Student: How does a small helical binder cover a site where oily methionines and aromatic rings lie among charged side chains and exposed loop backbone? The target is a TfoX N-terminal domain-containing protein from Alphaproteobacteria.

Target sequence: MPRPSKSNPALEASIALARELFAGLGDIQVRKMFGGAGVYYSGRMFALIADTEIYLKADRHNQADFDAHDCPYFHYDKGSGEVMTMSYRAMPLIGLDDPEEALHWARRGIAAAQRAKP

Starting minibinder: MLEILKKIFENFGIKLDKEEIEFAFAWLKKKDPKLLKEVLKEFEEDGKLSSKNRKEFKALIDEYQ

A model of the two together, with the target as the first chain:
Amino acid sequence: MPRPSKSNPALEASIALARELFAGLGDIQVRKMFGGAGVYYSGRMFALIADTEIYLKADRHNQADFDAHDCPYFHYDKGSGEVMTMSYRAMPLIGLDDPEEALHWARRGIAAAQRAKP
Amino acid sequence: MLEILKKIFENFGIKLDKEEIEFAFAWLKKKDPKLLKEVLKEFEEDGKLSSKNRKEFKALIDEYQ
């Protein structure tokens, strides 16, 4: 008897949306983790799916683009003062409604991922 | 801190890359920050988890994998 699989329809819908929006990039890999998913291009995570939202990797070089659209950060709590910064910001609404915009925003996230040191 | 968490996951047979461990940390902070702080401190000091904390941490991560 196989173990029952835990179903998360909201996550699956968010993954399907991300695959649809990012189809023009070519090969992406989606890896489920801890109730969310990471989206990878060329072995580097450039997008994060959490709480039914798609977040894109941000850094000091693409920050202004996200600021112009008031894109919130993925929420994280600082611990005892030594906290790794996870810099992911919500994809703006225009990217969710327009596949060409989605690709432009994805490429900004990919560039940030490529600039980040492994 | 993230290096300790990575070692804790490896102790459970779970290998996470850099981005995955950062996400796991953020997720754990939202779900059970007290347990997270406790297991990090215990593993740093002792190199292992107590039976109680090992059981509680495994139950938490199994629920969401």

Tutor: It has to bury greasy surface while giving polar groups partners. Every structure and outcome here comes from a computed prediction and its score, with nothing measured in a lab.

Student: What does K to F at binder position 29, in helix 2, do?

Tutor: It gives a better predicted binder, which becomes the parent sequence. Both side chains lie against target D77 and G79, so the local contacts don't explain the gain. Binder E22 adds a hydrogen bond to target Y76, which may help.

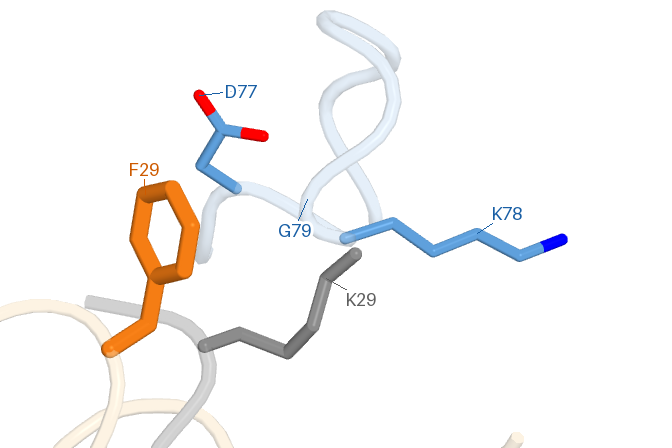
K to F at 29 near target D77, K78 and G79, with the old side chain gray, the new orange and target residues blue. The close-ups each come from a single predicted structure, whose polar contacts are dashed; a bond that most other predictions lack is treated as absent in the text.

Student: And A to L at position 24, in the same helix?

Tutor: That variant is inferior by the score and is dropped. Alanine touches target F34. Leucine also reaches M33, but the binder shifts and its L16 leaves target F34, suggesting crowding.

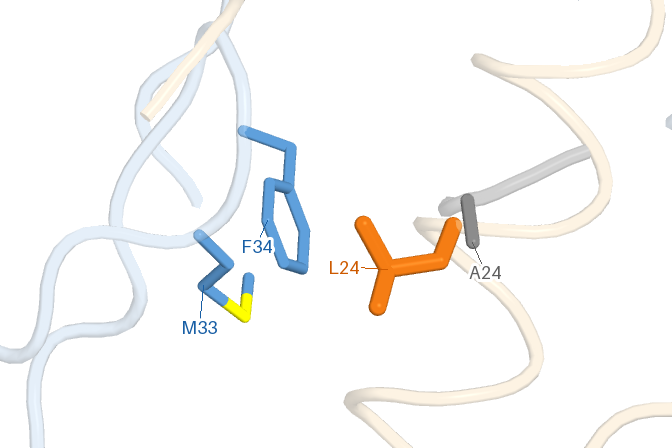
A to L at 24, with target M33 and F34.

Student: What about E to D at position 22, F to Y at 23 and K to F at 30 together?

Tutor: They score about level, so the parent sequence stays. In a shifted pose, binder Y23 hydrogen-bonds to target Y76 and the F34 backbone. However, position 22 loses its bond to target Y76, and 30 trades a salt bridge with target D51 for contact with Y76. Gains and losses may cancel.

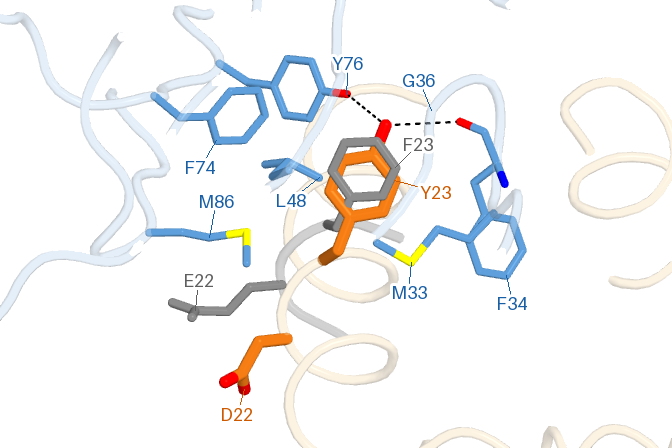
F to Y at 23 and E to D at 22, with target F34, Y76 and M86.

Student: F to L at position 25?

Tutor: This is superior by the score and is kept. Phenylalanine rests on target Y76 and K78, whereas leucine only grazes Y76. Binder F29 now meets that tyrosine, perhaps because its smaller neighbour leaves room.

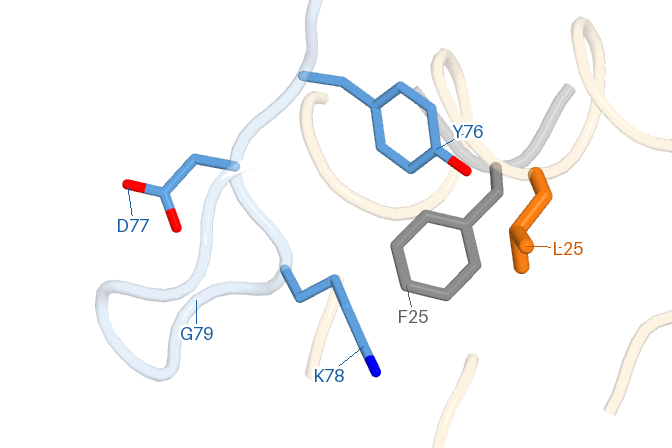
F to L at 25, with target Y76 and K78.

Student: How about E to D at position 19, A to Q at 26 and P to A at 33?

Tutor: Together they make a better predicted binder, and all carry forward. Binder D19 retains the salt bridge to target K57 and hydrogen bond to Y88. Binder Q26 still touches target F74 and Y76 and adds a hydrogen bond to the F34 backbone. Position 33, in helix 3, has no steady contact either way. The new bond could help, but no mutation can be credited alone.

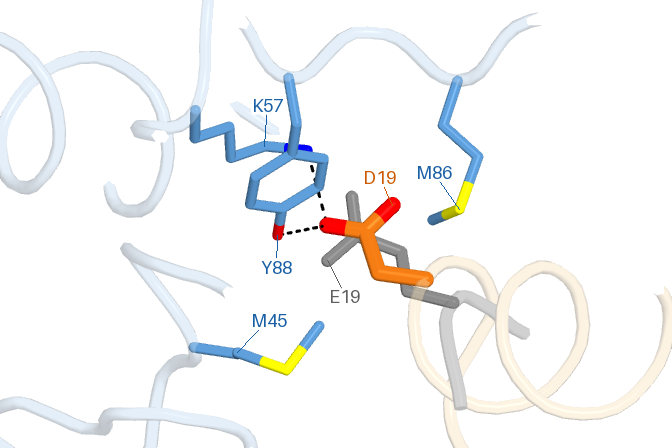
E to D at 19, with target K57 and Y88.

Student: D to F at position 19, Q to I at 26 and W to K at 27?

Tutor: The result is a far poorer predicted binder. The pose moves, position 19 loses target K57 and Y88, and 26 loses its backbone bond, since neither oily replacement can make those polar links. A salt bridge from binder K27 to target D51 apparently cannot compensate.

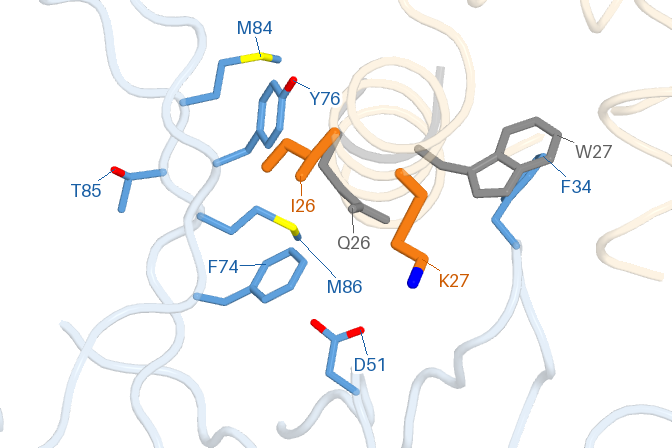
Q to I at 26 and W to K at 27, with target F34, D51, F74 and Y76.

Student: F to Y at position 9, in helix 1, with F to G at 23 and Q to R at 26?

Tutor: This variant is far inferior by the score. It cannot be placed reliably, so its contacts are unknown. Glycine removes the ring that sits among target M33, F34, G36, L48, A50, F74 and M86, a plausible cause, though the other mutations may contribute.

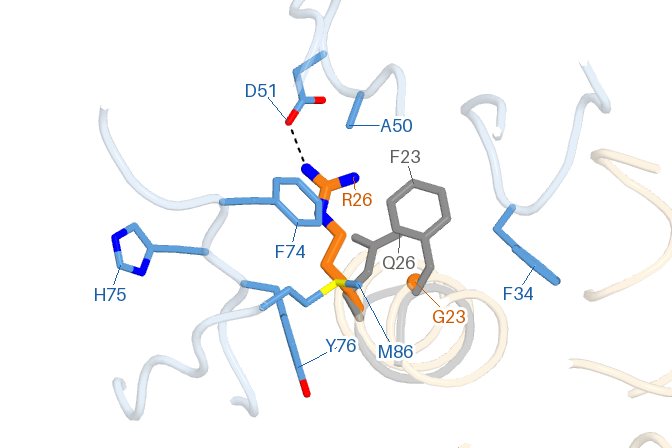
F to G at 23 and Q to R at 26, with target F34, A50 and F74.

Student: In helix 4, Y to L at position 64?

Tutor: It is a poorer predicted binder. Tyrosine covers target M33 and F34, while leucine reaches only F34. Binder F9 and E20 also lose contact with that pair, possibly leaving it less buried.

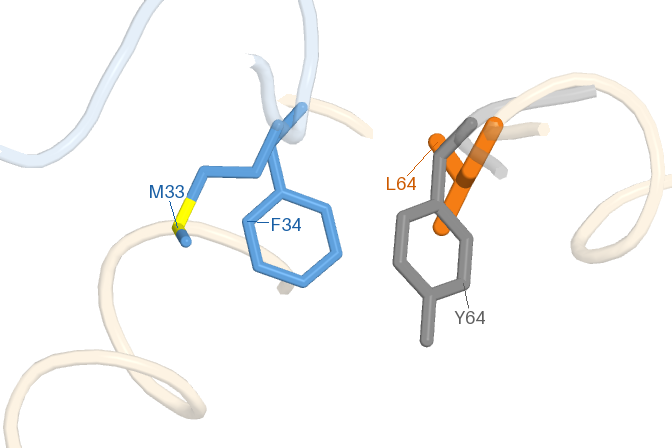
Y to L at 64, with target M33 and F34.

Student: What does F to L at position 23 do?

Tutor: It makes a far poorer predicted binder. Of the whole pocket that phenylalanine occupies, leucine touches only target M33. Being hydrophobic seems insufficient without the ring's reach and broad face.

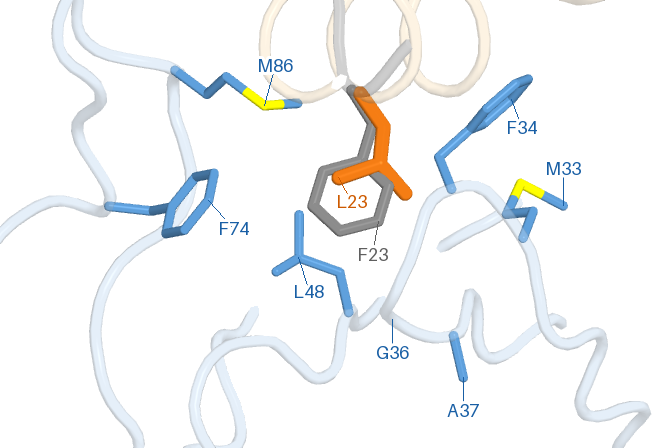
F to L at 23, with target M33, F34, L48 and F74.

Student: L to R at position 16, in a loop?

Tutor: The score is essentially unchanged, and leucine stays. Arginine gives up contact with target F34, while binder Y64 gains a backbone hydrogen bond to it. The leucine contact looks dispensable.

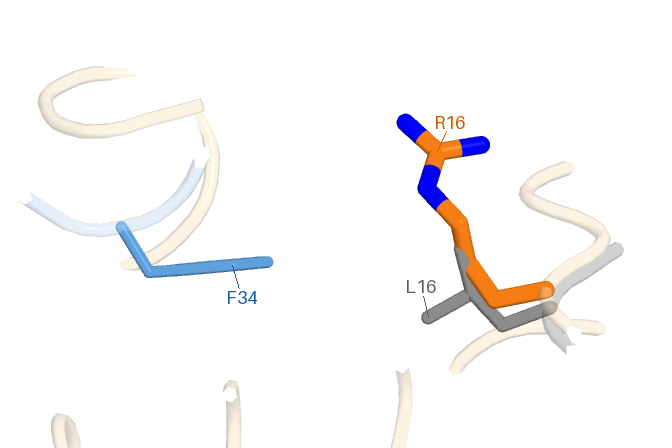
L to R at 16, with target F34.

Student: Y to F at position 64?

Tutor: By the score, that is inferior. Without the hydroxyl, the ring keeps target F34 but loses M33, as does binder E20. An aromatic ring alone apparently isn't enough here.

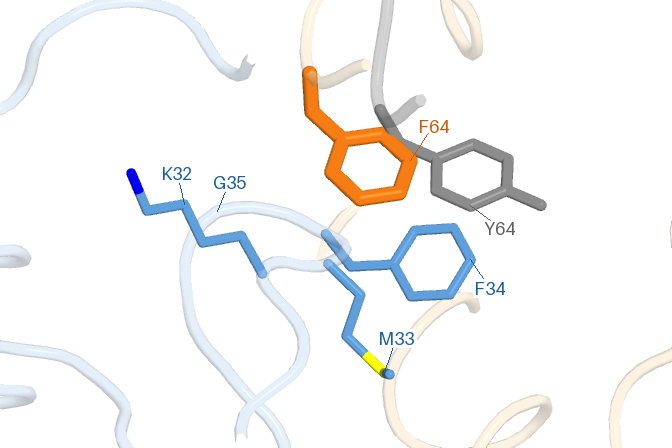
Y to F at 64, with target M33 and F34.

Student: F to W at position 23?

Tutor: It is a comparable predicted binder and isn't adopted. Tryptophan fills much of the same pocket, extends to target M45 and hydrogen-bonds to Y76. But the binder shifts, and its F9 and L16 leave target F34, which may offset the gains.

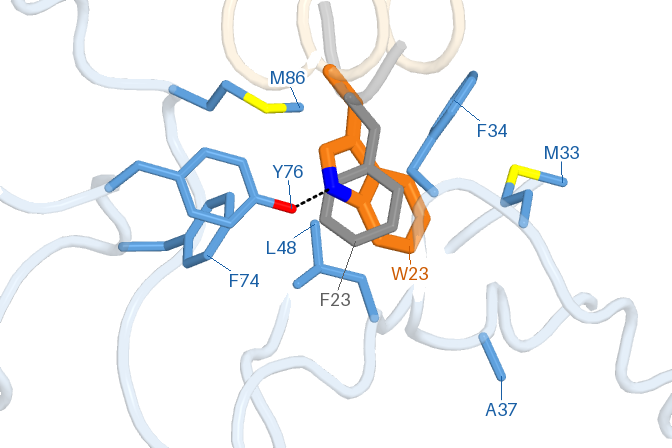
F to W at 23, with target M33, L48, F74 and Y76.

Student: Y to R at position 64?

Tutor: This variant is superior by the score and becomes the parent sequence. Arginine loses target M33 but stays against F34, and their backbones now hydrogen-bond. Its flexible stem and polar tip may suit this spot better than a wholly oily group. The bond itself doesn't require arginine, so the explanation is incomplete.

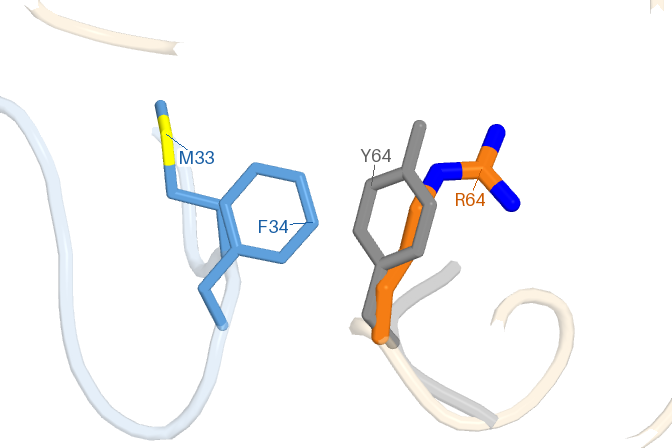
Y to R at 64, with target M33 and F34.

Student: E to G at position 22, F to M at 23 and A to G at 24?

Tutor: That combination is a poorer predicted binder. Methionine keeps target M33 and L48 but loses F34, A50, F74 and M86. The glycines hardly reach the target, and binder Q26 loses its backbone bond. The blame can't be divided.

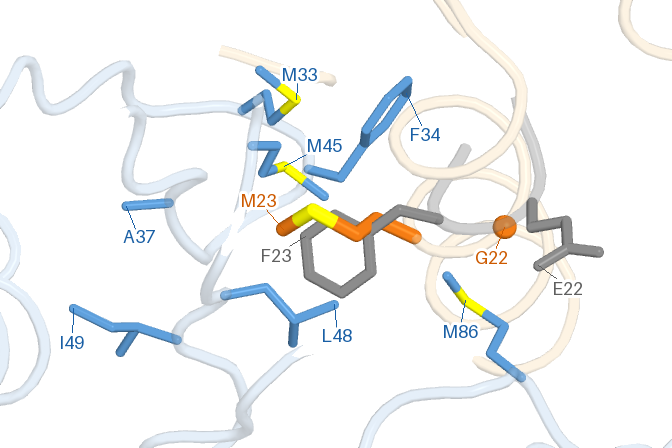
F to M at 23 and E to G at 22, with target M33, L48 and M86.

Student: And E to G at position 22 alone?

Tutor: It is inferior by the score. Glutamate leans on target M86, glycine merely brushes it, and binder F23 loses it too. Glycine's flexibility may also loosen the helix.

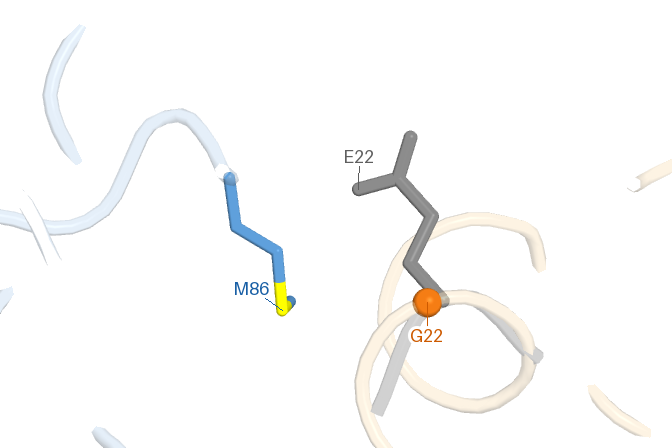
E to G at 22, with target M86.

Student: A to V at position 24?

Tutor: Valine gives a far poorer predicted binder. It still touches target F34, but binder L16 loses that residue, and binder Q26 and R64 lose their bonds to its backbone, although W27 gains one. As with leucine, added bulk probably disturbs the fit.

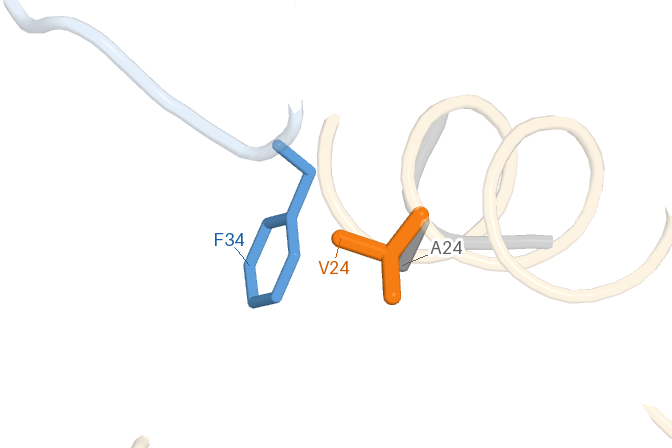
A to V at 24, with target F34.

Student: A to G at position 24?

Tutor: The two are about equal by the score, and alanine stays. Contact with target F34 fades while the others hold, suggesting that smallness matters more here than the methyl's contact.

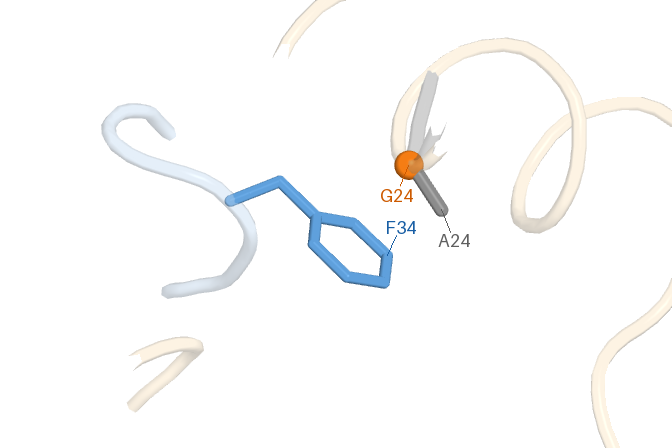
A to G at 24, with target F34.

Student: E to G at position 22 and F to M at 23, with K to H at 37 in helix 3?

Tutor: This one is inferior by the score. Histidine hydrogen-bonds to the backbone of target K78, a residue the lysine only skims. Yet positions 22 and 23 largely release target M86, methionine misses F34 and F74, and binder Q26 loses its backbone bond. Those losses seem to dominate.

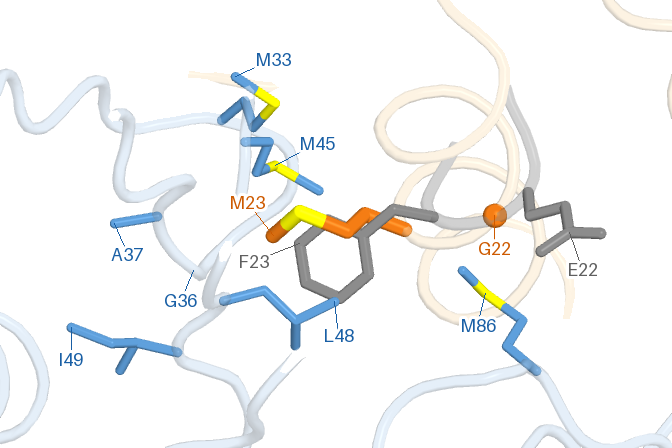
F to M at 23 and E to G at 22, with target M33, M45 and M86.

Student: Which design comes out best, and what does this target want?

Tutor: The best is a far better predicted binder than the start, with a confidently modelled interface. It carries D19, L25, Q26, F29, A33 and R64.

Final sequence: MLEILKKIFENFGIKLDKDEIEFALQWLFKKDAKLLKEVLKEFEEDGKLSSKNRKEFKALIDERQ

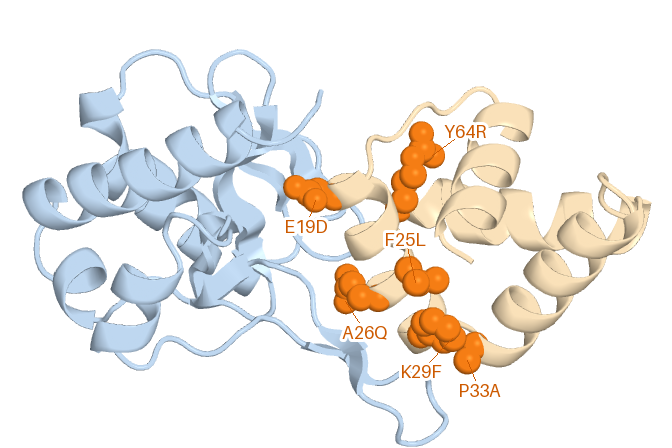
The final complex, with the target pale blue, the binder pale orange and side chains changed from the start as orange spheres.

Tutor: The predictions favor a large aromatic at binder position 23, in the pocket around target M33, L48, F74 and M86, and a tiny residue at 24. Binder F9, L16, W27 and R64 surround target F34, whose backbone is hydrogen-bonded by binder Q26 and the R64 main chain. An acid at 19 pairs with target K57 and Y88, though the evidence for 19 and 26 comes only from combined mutations. Leucine at 25 and phenylalanine at 29 suit the edge near target Y76 and K78.

They disfavor smaller or nonaromatic residues at 23, branched ones at 24, glycine at 22, leucine or phenylalanine at 64 and, less certainly, oily replacements at 19 and 26.